Mutations in a nanobody designed against the bacterial Rho-binding antiterminator

Target, Rho-binding antiterminator: MSRISQDDVGRCDFLDVLEEAVTRGRPVAVQLRAGETFIDQLLDVLTENGDEFAVFRQHDRVSIGEISAVSRPEPSRAP

Starting nanobody, numbered sequentially: QVQLQESGGGLVQPGGSLRLSCAASGTISSLYVVGWYRQAPGKERELVASITRSGRILYAESVEGRFTISRDNVKNTLYLQMNSLKPEDTAMYYCRDMWYRSWGQGTQVTVSS

Backbone model:
Amino acid sequence: MSRISQDDVGRCDFLDVLEEAVTRGRPVAVQLRAGETFIDQLLDVLTENGDEFAVFRQHDRVSIGEISAVSRPEPSRAP
Amino acid sequence: QVQLQESGGGLVQPGGSLRLSCAASGTISSLYVVGWYRQAPGKERELVASITRSGRILYAESVEGRFTISRDNVKNTLYLQMNSLKPEDTAMYYCRDMWYRSWGQGTQVTVSS
């Protein structure tokens, strides 16, 4: 998938993109609003106390509101 | 914060079965996203299986069809039923809570004739 921005598509459509990534079981590239980026496998999207969270295999869980965008990881090119 | 305690490991012959348990305790009453990892000597820890609170399950390709993960949300207990065990399954098995990022101490599984 190309880069999907939460601000461009809206929360509901963004959550649908994340749920599809959970179902496919493959990693996503995550860009946080604070600027950090990482690649990880998304294990679940869930609601706790009125907030939505993305839960990852390796990284700490992240509130959906902290995510700017997600994309399909590009393969690394060896130098 | 949650504390995790694995049990049920042991020595078993190839083709045998074991059932691992992971009891959660601490300040919470339920597990959110939990799983089993394993680490063989000289290897990195790898995900074996995970299960969400809603029941969505993921298995590593190497164990699919042989292992079954389940959870009892009333007892906050996670299980791994391991059937058709192979020597390659020999490893320390760890329970993990991905929400609080807690690890258990591990339980050894050894598959040897």

All structures and binding outcomes described here were computed, not measured.

The first variant combined the nanobody mutations V33Y in CDR1 and T52N, R53Y and L58H in CDR2, and predicted binding weakened relative to the start. Neither design adopted a reliable pose, so contacts could not explain the difference.

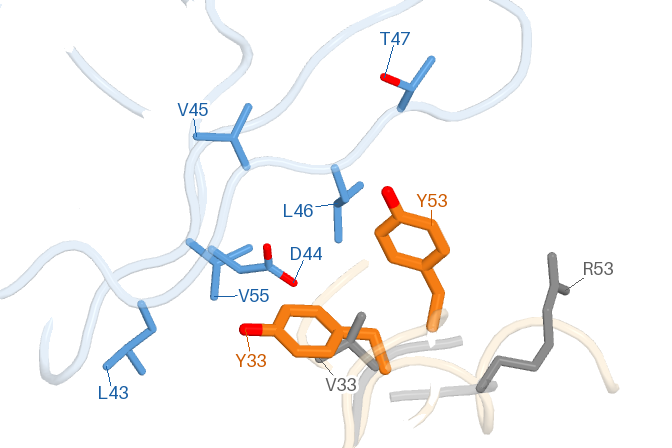
V33Y and R53Y (old side chains gray, new orange) near target Leu43, Asp44 and Leu46 (blue), with the old binder laid onto the new pose. Here and below, any dashes link polar atoms that lie close in one sampled model; the discussion ignores those that don't recur across predictions.

The predicted outcome of T52N, R53S and L58N in CDR2 with W99L in CDR3 was a large gain in binding, and this variant became the parent sequence. A defined interface appeared, with binder Asn52 hydrogen-bonded to the target Leu43 backbone, Ser53 to target Asp44, and Asn58 to target Gln41. Binder Leu99 lay against target Leu46 and Glu48, and its backbone bonded to target Arg61. Compact polar groups plausibly suited this strand surface, although no mutation could be credited alone.

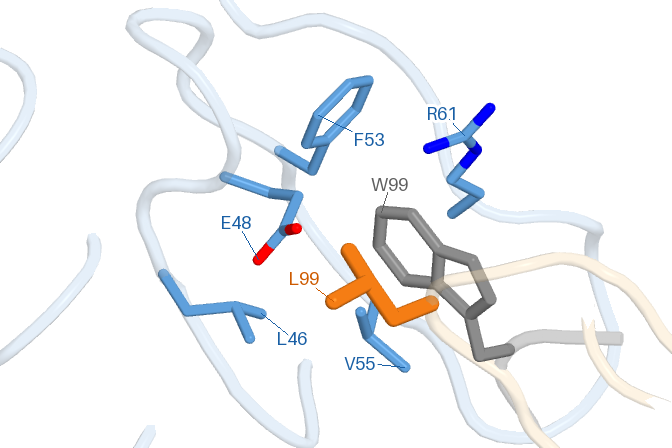
W99L near target Leu46, Glu48 and Arg61.

Versus the parent sequence, R96N in CDR3 was predicted to bind worse. Binder Arg96 had formed a salt bridge with target Asp60, whereas the shorter, neutral asparagine made no lasting contact, which probably contributed to the loss.

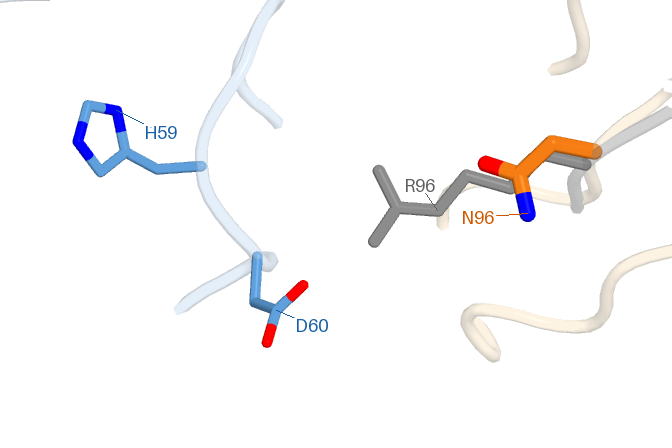
R96N beside target His59 and Asp60.

With S53K, L99N and R101K in place, modelled engagement of the target was far worse than for the parent sequence, and the pose became uncertain. Likely costs were the binder's Ser53 hydroxyl, which had bonded to target Asp44, and its nonpolar Leu99, which had covered target Leu46.

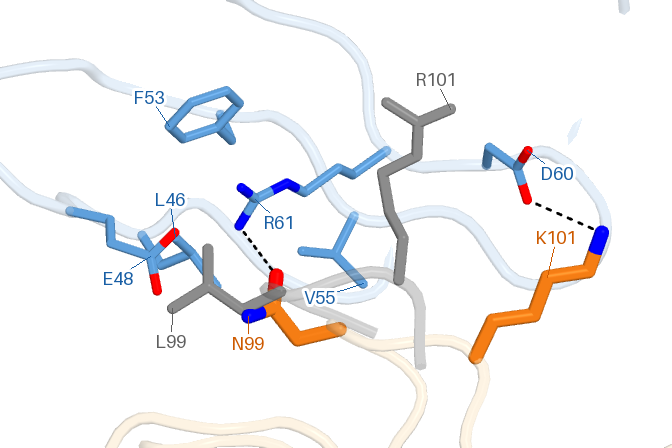
L99N and R101K near target Leu46, Glu48 and Arg61.

N52F greatly weakened predicted binding relative to the parent sequence and left no dependable pose. A phenyl ring cannot reproduce the hydrogen bond from binder Asn52 to the target Leu43 backbone.

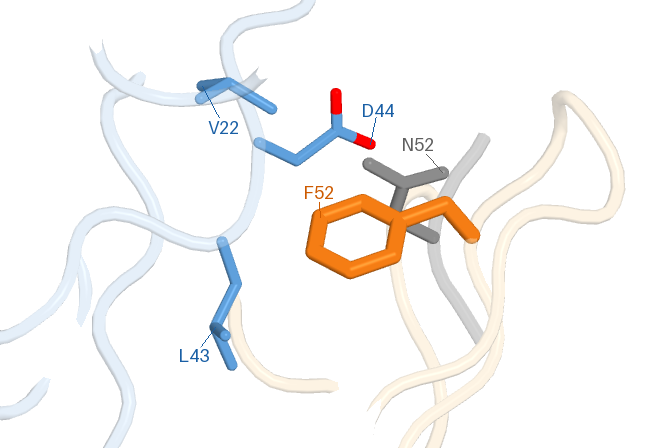
N52F near target Leu43 and Asp44, with the variant laid onto the earlier pose.

The computed outcome of N52Y was a large loss of binding, again without a settled pose. Adding a hydroxyl did not rescue the ring, suggesting that aromatic bulk fitted poorly beside target Leu43 and Asp44.

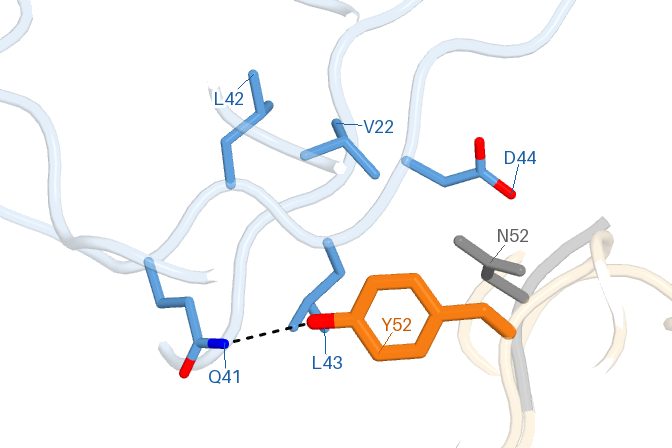
N52Y near target Val22, Leu43 and Asp44.

Against the parent sequence, the variant carrying R56G, N58M, R96Y and Y100G was predicted to bind far worse and could not be placed reliably. It removed the binder side chains that had bonded, respectively, to the target's Val22 and Thr23 backbone, Gln41, Asp60 and Glu48. Their separate costs were unresolved.

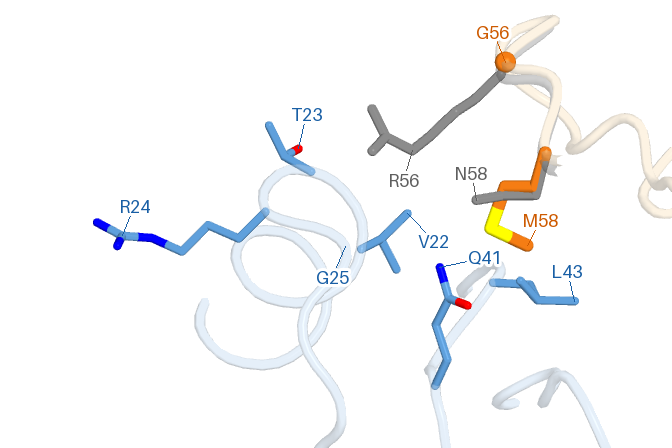
N58M and R56G near target Val22, Thr23 and Gln41, with the variant laid onto the earlier pose.

With N58T in CDR2, the target was predicted to be engaged better, and the mutation entered the parent sequence. Binder Thr58 gave up the hydrogen bond to target Gln41 and rested against target Leu43, while binder Arg101 gained contact with target Asp60. Threonine's methyl group may have suited the nonpolar leucine surface.

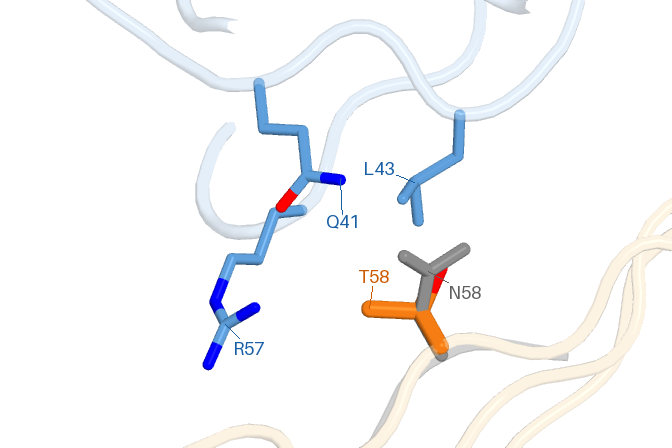
N58T near target Gln41, Leu43 and Arg57.

Together, S50D, R56Y and Y100Q sharply weakened predicted binding, and no clear pose remained. Binder Arg56 had bonded to the target Thr23 backbone, and binder Tyr100 to target Glu48. Besides replacing both, the variant introduced a possibly unfavorable charge where binder Ser50 had grazed target Leu43.

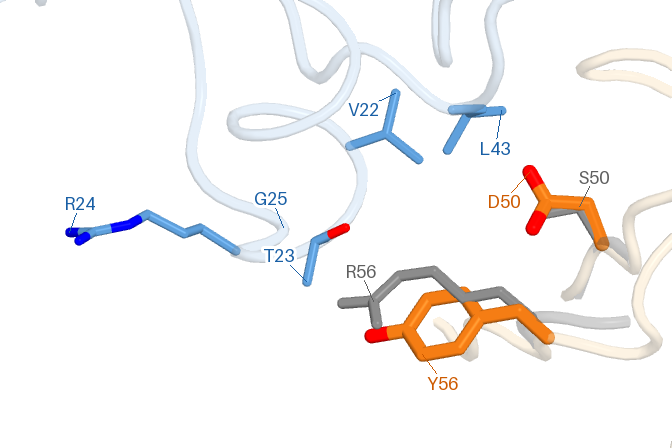
R56Y and S50D near target Val22, Thr23 and Leu43, with the variant laid onto the earlier pose.

The modelled result of S53E, R96K, L99G and R101F was a large loss of binding, with an unresolved pose. Binder Glu53 may have repelled target Asp44, and glycine removed the leucine that had covered target Leu46, Glu48 and Phe53. Both binder arginines paired with target Asp60 were also replaced.

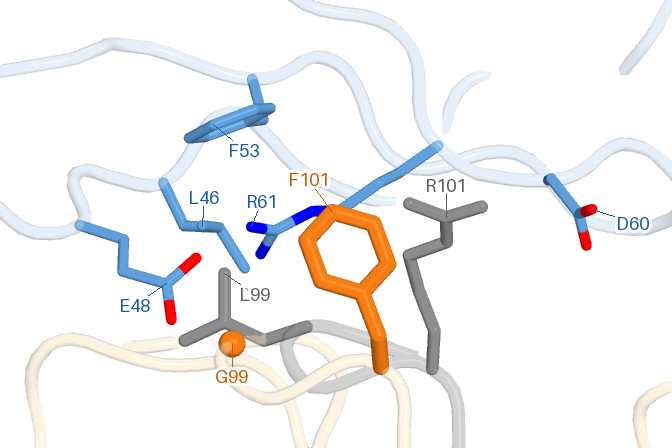
L99G and R101F near target Leu46, Phe53 and Asp60.

Compared with the parent sequence, the Y32H, V33K and L99D variant was expected to bind far worse, and its placement was uncertain. Binder Val33 had contacted target Asp44, Leu46 and Val55, sharing Leu46 with binder Leu99. Two charges over this largely nonpolar patch were probably costly.

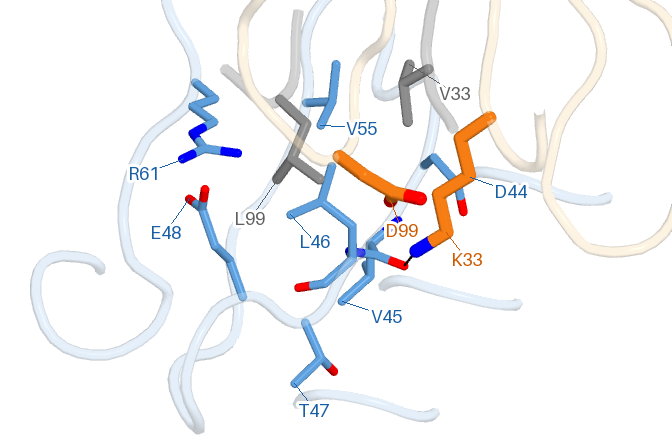
L99D and V33K near target Leu46, Glu48 and Val55.

With R101N in CDR3, predicted engagement was about equal to that of the parent sequence, which was retained. Binder Arg101 had formed a salt bridge with target Asp60 but lay close to the positive target Arg61, whereas asparagine only brushed Asp60. The lost attraction and relieved repulsion may have cancelled.

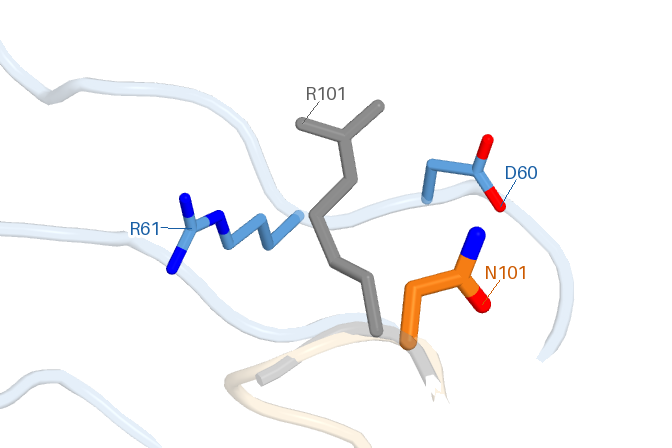
R101N beside target Asp60 and Arg61.

M98I in CDR3 greatly weakened predicted binding relative to the parent sequence. Both side chains contacted target Leu43 and Val55, but binder Val33 lost touch with target Leu46. Branched isoleucine may have shifted the packing, although the contacts did not explain so large an effect.

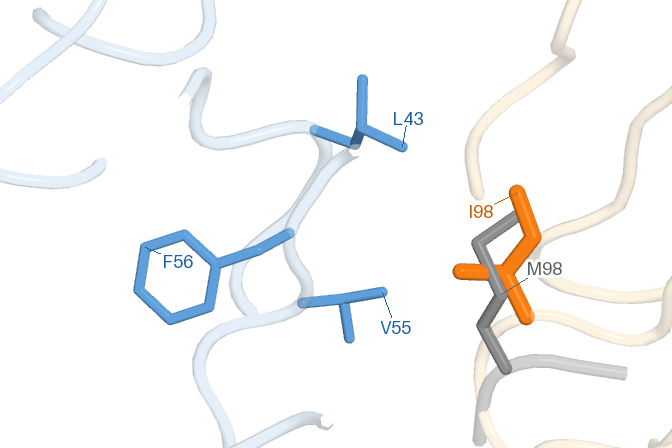
M98I near target Leu43, Val55 and Phe56.

The predicted outcome of Y32H, N52T and Y59R was a large loss of binding. Binder His32 gained a hydrogen bond to target Glu48, and binder position 59 made no stable contact before or after. However, binder Thr52 lacked the bond to the target Leu43 backbone, and neighboring Ser53 lost both bonds to target Asp44, pointing to disruption of CDR2 as the likely cause.

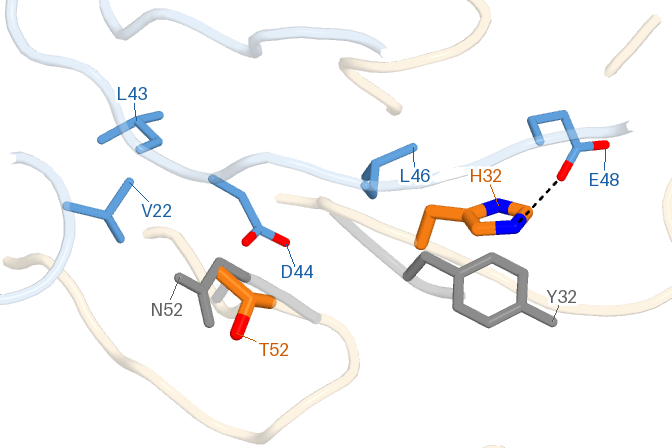
N52T and Y32H near target Leu43, Asp44 and Glu48.

Versus the parent sequence, S50E in CDR2 was predicted to bind far worse. Binder Glu50 pressed against target Leu43 and formed a salt bridge with target Arg57, and further contacts appeared elsewhere. Yet binder Tyr37 lost its bond to the target Arg57 backbone, and binder Val33 and Met98 parted from target Leu46 and Val55, respectively. Accommodating the longer side chain may have cost more than the ion pair returned.

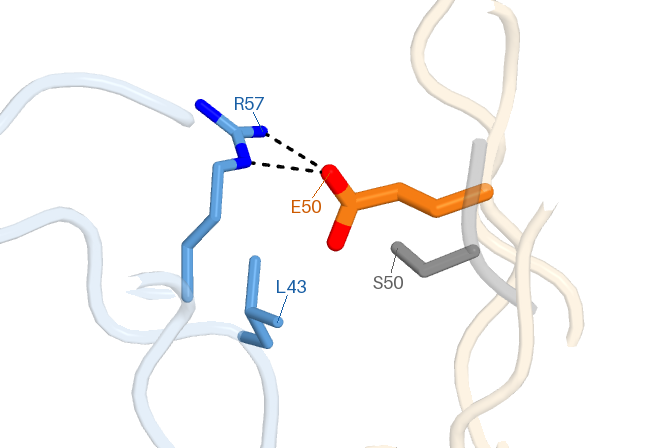
S50E beside target Leu43 and Arg57.

With Y32K in CDR1, modelled engagement improved, and the mutation joined the parent sequence. Binder Tyr32 had only skimmed target Leu46, whereas lysine lay against it and formed a salt bridge with target Glu48. An aliphatic chain with a positive tip apparently suited these neighbors, outweighing the loss of the bridge between binder Arg101 and target Asp60.

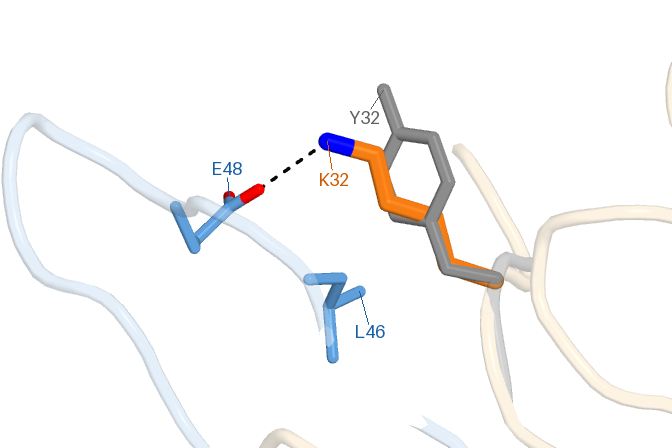
Y32K beside target Leu46 and Glu48.

The combination of S54R, M98I and R101N improved predicted binding relative to the parent sequence and was kept. Binder Ser54 had made no persistent contact, whereas Arg54 formed a salt bridge with Glu19 on a target helix. Binder Ile98 still contacted target Leu43 and Val55, Asn101 grazed target Asp60, and Lys32 added packing against target Glu48. Binder Val33, Arg96 and Leu99 lost interactions with target Leu46, Asp60 and Phe53, respectively. Given the earlier single mutations, S54R was the likeliest source of the gain, but it was never tested alone and the parent sequence had since changed.

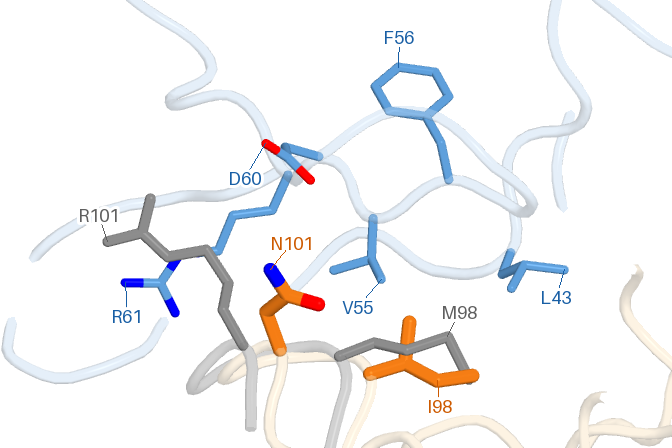
M98I and R101N near target Leu43, Val55 and Asp60.

The best design overall carried Y32K, T52N, R53S, S54R, L58T, M98I, W99L and R101N, and was predicted to bind far better than the start, through a well-defined interface.

Final nanobody: QVQLQESGGGLVQPGGSLRLSCAASGTISSLKVVGWYRQAPGKERELVASINSRGRITYAESVEGRFTISRDNVKNTLYLQMNSLKPEDTAMYYCRDILYNSWGQGTQVTVSS

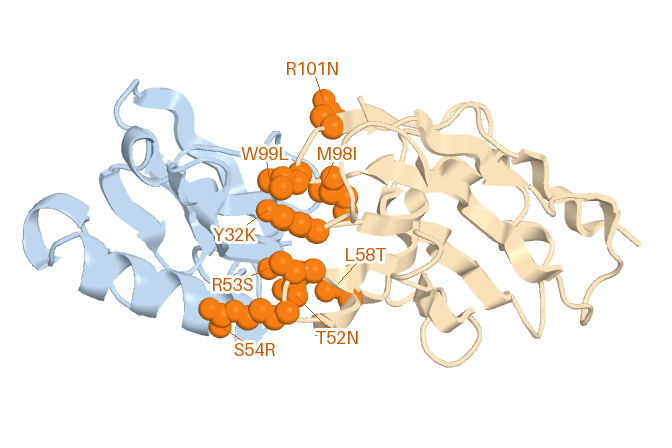
The final complex, with the target pale blue, the binder pale orange and side chains that differ from the start as orange spheres.

Overall, the predictions favored compact polar residues, binder Asn52 and Ser53, hydrogen-bonded to the target strand at Leu43 and Asp44. They favored nonpolar packing from binder Val33, Thr58, Leu99 and position 98 over target Leu43, Leu46 and Val55, with Ile98 accepted only in combination. Long basic side chains at binder positions 32 and 54 paired with target Glu48 and Glu19. Binder Arg56 bonded to the target backbone at Val22 and Thr23, Tyr100 to target Glu48, and framework Tyr37 to the target Arg57 backbone. The predictions disfavored aromatic residues at binder position 52, glutamate at 50, asparagine at 96 and, judging only from combined mutations, charge at 33 and polar residues or glycine at 99. A new salt bridge was not enough to secure a predicted gain when the surrounding hydrogen bonding and packing were disturbed.